Mutating a helical minibinder against GrdX

The target was the GrdX protein from Bacillota, or possibly one domain of it: MIITNNEKVYDKYKDKTNIIFVQGGFKDVLVKTRDKIHEGHELLTHPLSSSVKPNETPFKSVMISDDKRSLNLDSLYIIENSIMTYDNFSKHKFGMMTDQITEDFKLIDLTVLESALNI

The starting minibinder had this sequence: SKREKLIQELEIIEKQIIETLNLIIKMRKKIYKKKKEGNEDEAKAYEKILKIAERQLIRQKVTFREIMEELEEIQ

Predicted starting complex, target first:
């Protein structure tokens, strides 16, 4: 399943996979992902792509397993470190956000997700 | 077969590379236009998208090389 605050990801994949659409920002996606890891889901993509710094974009998409199992400690470690890293960057203000700039940020997030999944 | 799957993955990564290159070109044009208009704040926003896309292209090129190397190993 995909956890995302990005409408382009939601619209493209809503009929292809389970999606949780998060009303909020980048960190809200990370926190929802952590909640799902505690429920027994595991990470299938890294919450912080090496291509993206947390303060560069308001959009985030993460893929997790559909299946629930026992708590995956590797996933928990990764998501907690990702949230900590986000908090270290969180004081940065995004620049000008026109409708077209917002759409282009949504587009690059979709591209990053698809590359991580090789789709 | 494993070979067929690797060829399919190679086709996917090639499409992704082309898409990322097209995005990079588009962002460079937008940055140039916004700077000529004196719109530095919008230019800076597009520069952030460009940086993400440039890093993404580097990652995609590494993935491409890894798939090619794996394909060569099974021949």
């Amino acid at each position: 399943m995909i956890i995302t605050n990005n409408e382009k990801v939601y619209d493209k994949y809503k009929d292809k996979t389970n999606i949780i659409f998060v009303q909020g920002g980048f960190k809200d996606v990370l926190v929802k992902t952590r909640d799902k890891i505690h429920e027994g889901h595991e990470l299938l993509t890294h919450p912080l792509s090496s291509s993206v710094k947390p303060n560069e974009t308001p959009f985030k998409s993460v893929m997790i397993s559909d299946d629930k199992r026992s708590l995956n400690l590797d996933s928990l470690y990764i998501i907690e470190n990702s949230i900590m890293t986000y908090d270290n960057f969180s004081k940065h203000k995004f620049g000008m956000m026109t409708d077209q700039i917002t759409e282009d940020f949504k587009l690059i997030d979709l591209t990053v997700l698809e590359s991580a999944l090789n789709i | 077969s494993k070979r067929e799957k690797l060829i399919q993955e190679l086709e996917i990564i090639e499409k992704q590379i082309i898409e990322t290159l097209n995005l990079i070109i588009k962002m460079r044009k937008k940055i140039y236009k916004k700077k000529k208009e004196g719109n530095e704040d919008e230019a800076k926003a597009y520069e952030k998208i460009l940086k993400i896309a440039e890093r993404q292209l580097i990652r995609q090129k590494v993935t491409f090389r890894e798939i090619m190397e794996e394909l060569e190993e099974i021949q």

All structures and outcomes below were computed from predicted models of the interface, and none was measured.

The first design carried the binder mutations E42D, I49K and R59I, all in helix 2, and ranked far lower than the starting sequence. Originally, E42 lay against target M96, T98 and I101, I49 against target D104, F105 and I108, and R59 hydrogen-bonded to target S50. The mutant could not be placed reliably. A lysine in a largely hydrophobic patch was a plausible cause, though the three effects could not be separated.

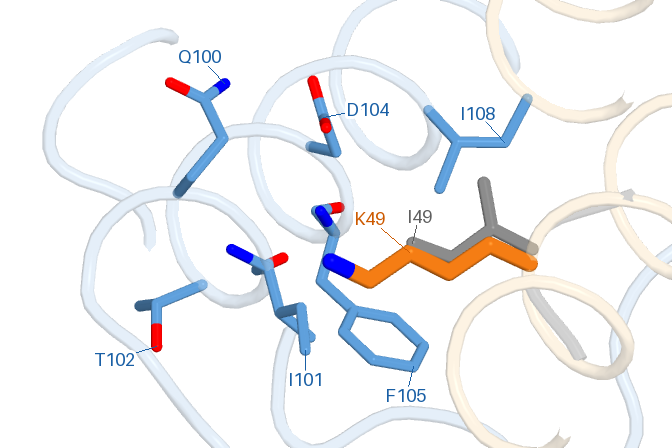
I49K is overlaid on the earlier pose near target I101, D104, F105 and I108, with the old side chain gray, the new one orange and target residues blue. The close-ups each come from a single predicted structure, whose polar contacts are dashed; the text goes by what most predictions agree on, which may be fewer bonds.

Q16L with Y46L also underperformed badly in silico. In helix 1, binder Q16 had hydrogen-bonded to target S115 and the backbone of target E114 and I119, while binder Y46 rested on target I101 and D104. Leucine's side chain cannot form hydrogen bonds, which may partly explain why no convincing complex emerged.

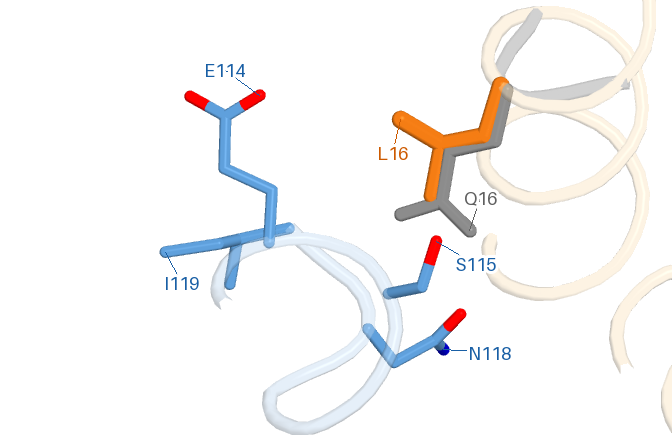
Q16L is overlaid on the earlier pose beside target E114, S115, N118 and I119.

A53S, R55I and R59D together were expected to reduce affinity. Binder R55 had formed a salt bridge with target E56 and a hydrogen bond to the target S51 backbone, whereas isoleucine only leaned on target S50. Binder D59 kept the hydrogen bond to that serine, and position 53 still only grazed target I108. Losing the arginine's polar contacts probably hurt, and binder Q16, I52 and Q56 lost contacts too.

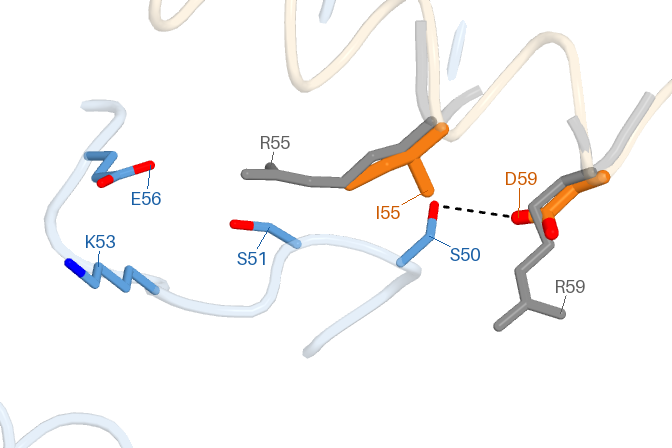
R55I and R59D are shown with target S50, S51, K53 and E56.

The design with Q16N and Y46F ranked far lower, and its binding mode was uncertain. Asparagine may have been too short to reach the glutamine's partners around target S115, while phenylalanine removed a hydroxyl from the ring beside target I101 and D104. Either could have been responsible.

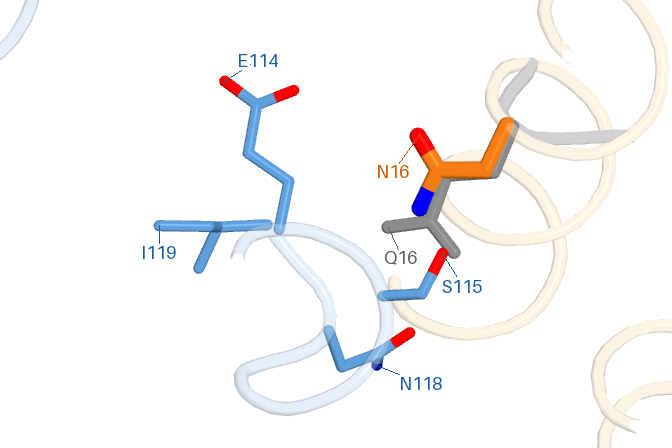
Q16N is overlaid on the earlier pose near target E114, S115 and I119.

Combining A53K and Q56M gave what was expected to be a much weaker binder, with no dependable placement. Binder Q56 had hydrogen-bonded to target S51 and S115 and touched target V112. Methionine could not be expected to keep that polar bridge, and the new lysine added bulk and charge near target I108.

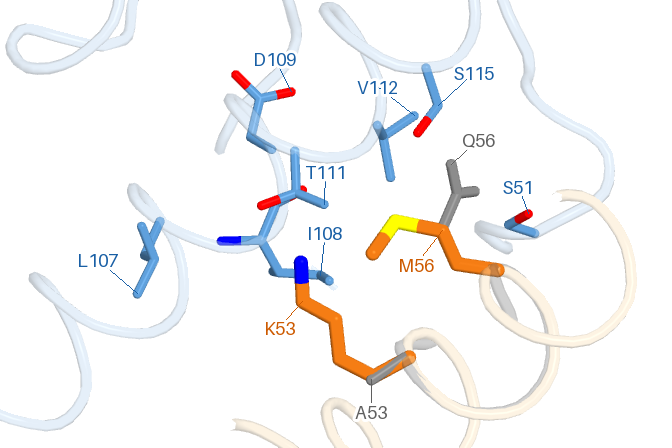
Q56M and A53K are overlaid on the earlier pose near target S51, I108, V112 and S115.

M27Q alone outperformed the starting sequence in silico. This helix 1 methionine had simply rested against target D104, and glutamine hydrogen-bonded to it. An amide donor seemed a better partner for a carboxylate than a nonpolar side chain. This design became the parent sequence for further mutations.

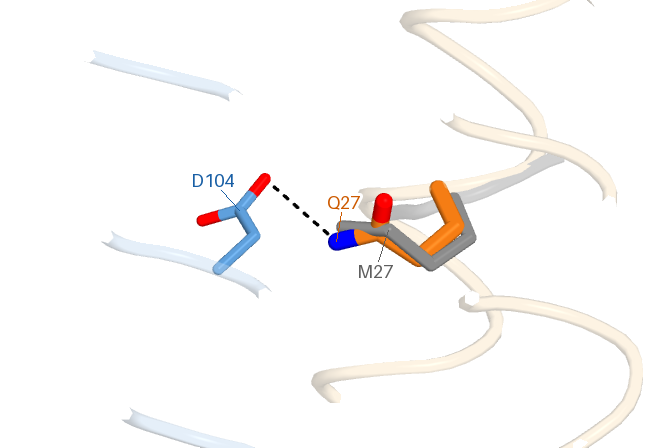
M27Q is shown with target D104.

E9L, I49F and Q56V ranked far below the new parent sequence and yielded no trustworthy complex. Binder E9 had only brushed target N118, so the other two mutations were likelier causes. Phenylalanine may have crowded target F105 and I108, and valine could not hydrogen-bond to target S51 and S115.

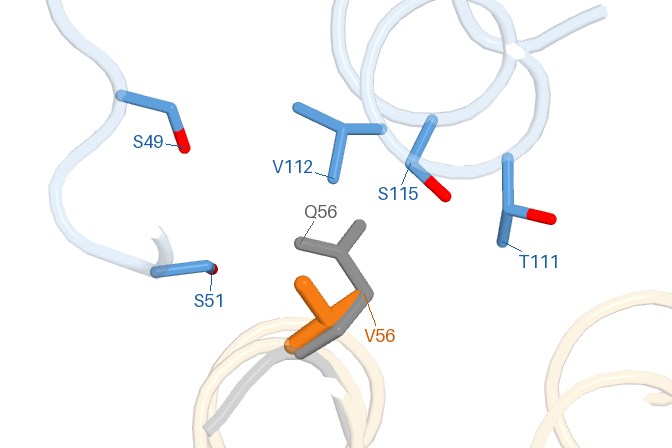
Q56V is overlaid on the earlier pose near target S51, V112 and S115.

A53E plus Q60G was expected to reduce affinity sharply, and the binder's position was unresolved. Glycine removed the side chain that had hydrogen-bonded to target S115, and it also tends to destabilize helices. Glutamate at binder position 53 may have been a poor neighbor for hydrophobic target I108.

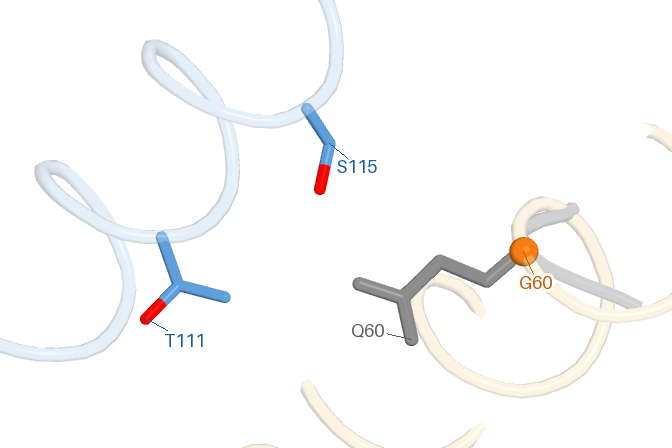
Q60G is overlaid on the earlier pose beside target T111 and S115.

A design carrying K30L, D41E and I49V underperformed heavily in silico, again without a reliable pose. Binder K30 had formed a salt bridge with target D104, which leucine cannot do, and valine offered less bulk to the patch around target F105. D41E kept its charge at a position that had touched target M96, so it looked the mildest change.

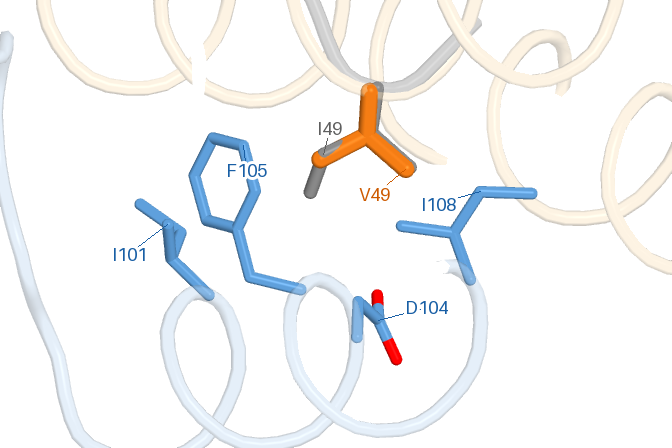
I49V is overlaid on the earlier pose among target I101, D104, F105 and I108.

With I12A and D41Y, the design ranked far lower and could not be positioned with confidence. Binder I12 had nestled against target N118 and I119, which alanine was probably too small to cover. The bulky tyrosine near target M96 may also have contributed.

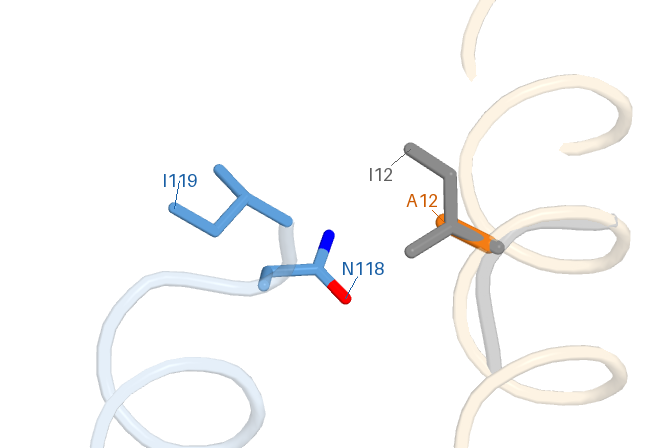
I12A is overlaid on the earlier pose next to target N118 and I119.

E19K, T20V and D41E were expected to enhance affinity. Binder E19 had sat near the equally negative target E114, and lysine turned that repulsion into a salt bridge, despite lying near target K12. Binder V20 still only skimmed target T111, and binder E41 kept the contact with target M96. The charge reversal was the most visible explanation, although it was not isolated. All three mutations entered the parent sequence.

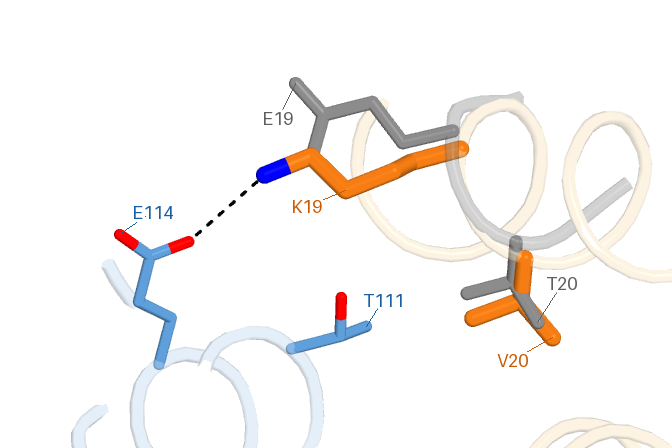
E19K and T20V are shown with target T111 and E114.

I12V, I52V and the reversion V20T ranked far lower. Binder V12 kept its contacts with target N118 and I119, and position 20 stayed marginal. Binder I52, however, had reached target V52, E56 and I108, and valine reached only the last of these. That lost packing may have mattered, as may undoing T20V.

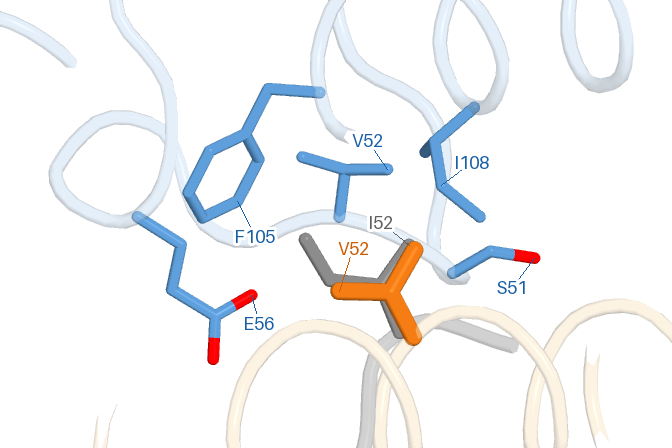
I52V is shown with target V52, E56, F105 and I108.

Y46F by itself was expected to give a much weaker binder, and no credible pose was found. In this parent sequence, the tyrosine's only steady contact was packing against target I101, so the contacts did not explain why its hydroxyl mattered so much.

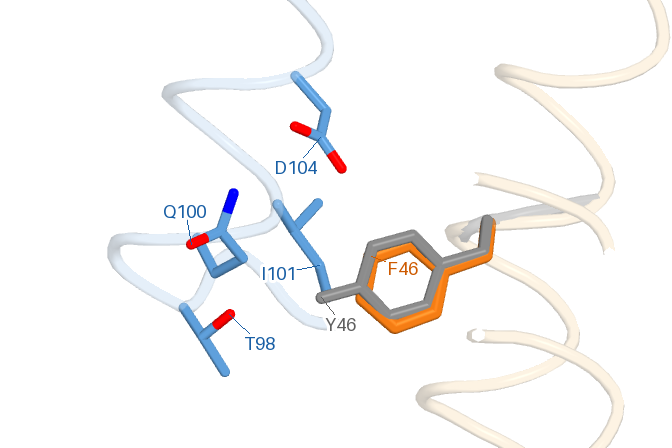
Y46F is overlaid on the earlier pose near target T98, Q100, I101 and D104.

The single mutation K30R underperformed in silico. Arginine kept the salt bridge to target D104 and added a hydrogen bond and packing with target Q100, but binder E42 lost touch with target T98 and I101. The larger side chain apparently gained local contacts at the expense of others.

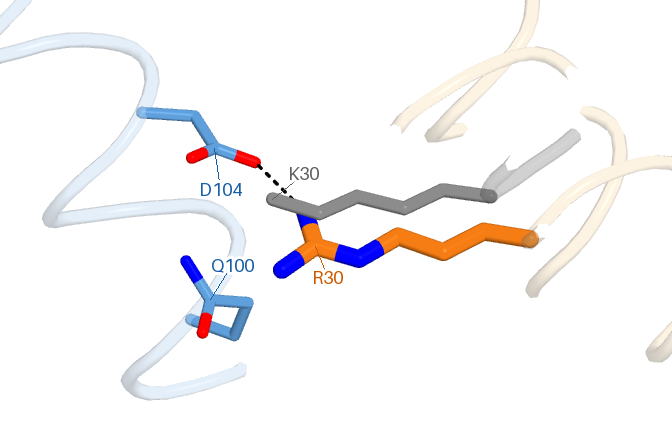
K30R is shown with target Q100 and D104.

E9A with Q27R ranked about level with the parent sequence and was not kept. Binder A9 settled against target N118, while R27 replaced the hydrogen bond to target D104 with a salt bridge and touched target Q100. Contacts of binder I12 and Q16 were reshuffled, so gains and losses may have cancelled.

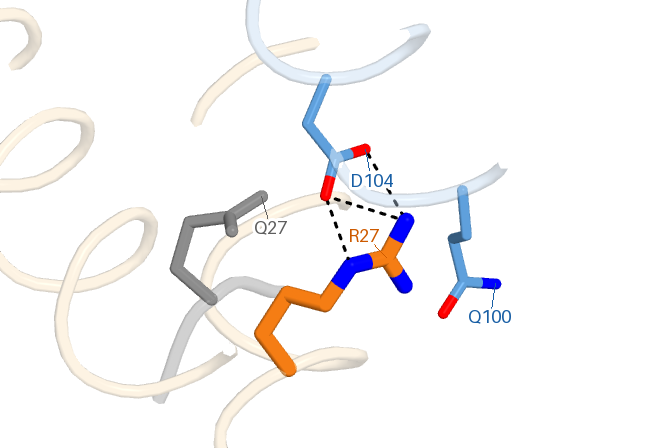
Q27R is shown with target Q100 and D104.

The design with Q16H and I67F ranked higher and became the parent sequence. Binder Q16 had hydrogen-bonded to target S115 and the target E114 backbone. Histidine lay against both residues and bonded to the target I119 backbone instead, suggesting that a polar ring suited this site. Binder position 67 had no steady target contact before or after, but an indirect contribution could not be excluded.

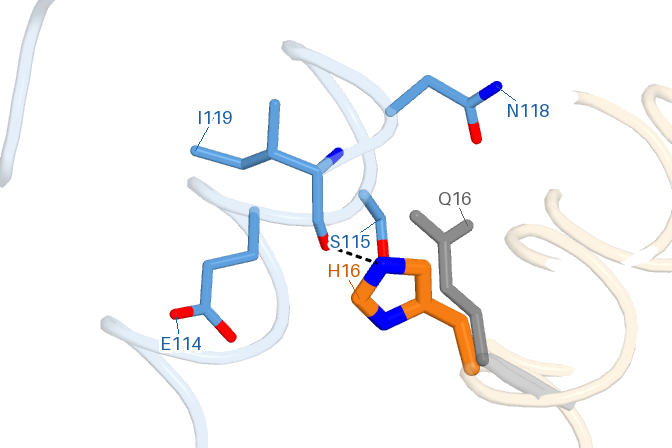
Q16H is shown with target E114, S115, N118 and I119.

E9R left the predicted affinity essentially unchanged and was not carried forward. Where glutamate had hardly met target N118, arginine added packing and a backbone hydrogen bond, and binder Q60 regained its bond to target S115. Extra contacts at this edge seemed to count for little.

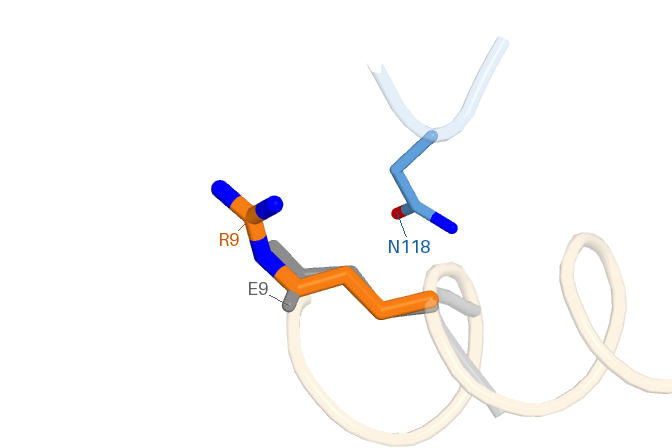
E9R is shown with target N118.

Y46F paired with K51E ranked lower. Binder F46 touched target Q100 as well as I101. Binder K51 had made no steady contact, and glutamate brought a like charge near target E56. That repulsion, the missing hydroxyl and binder H16's lost contact with target S115 may have outweighed a new salt bridge from binder K48 to target E56.

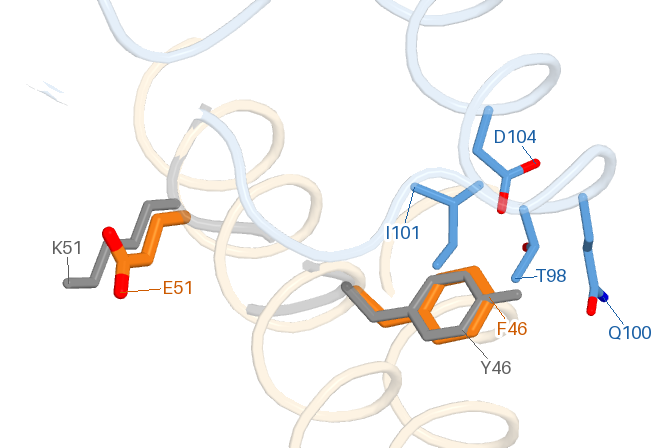
Y46F and K51E are shown with target T98, Q100, I101 and D104.

The best design overall carried Q16H, E19K, T20V, M27Q, D41E and I67F, ranked far higher than the start, and had a confidently predicted interface. Its sequence was: SKREKLIQELEIIEKHIIKVLNLIIKQRKKIYKKKKEGNEEEAKAYEKILKIAERQLIRQKVTFREFMEELEEIQ

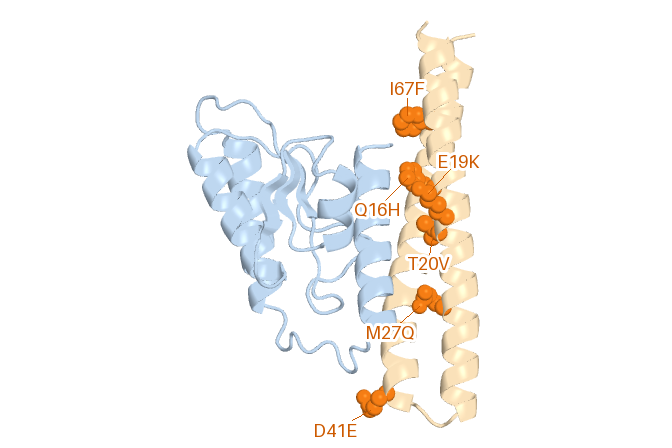
The final complex is shown with the target pale blue, the binder pale orange and the side chains that differ from the start as orange spheres.

On binder helix 1, the predictions favored side chains that complemented the target's acids: lysine at 19 facing target E114, and glutamine at 27 and lysine at 30 facing target D104. Arginine appeared tolerable at 27 but ranked lower at 30. They also favored isoleucine at 12 and histidine or glutamine at 16, against the target's C-terminal residues.

On helix 2, the favored designs kept E42 and Y46 against target I101, and isoleucines at 49 and 52 over target F105 and I108. They also kept R55 for target E56 and the S51 backbone, and Q56 bridging target S51 and S115. The predictions disfavored designs that shrank the contacting isoleucines, put charge or extra bulk at 49 or 53, placed an acid near target E56, or removed the polar groups at 16, 46, 55 or 56. Most of these preferences were inferred from combined mutations, since among the changes that moved the ranking only M27Q, K30R and Y46F were tried alone.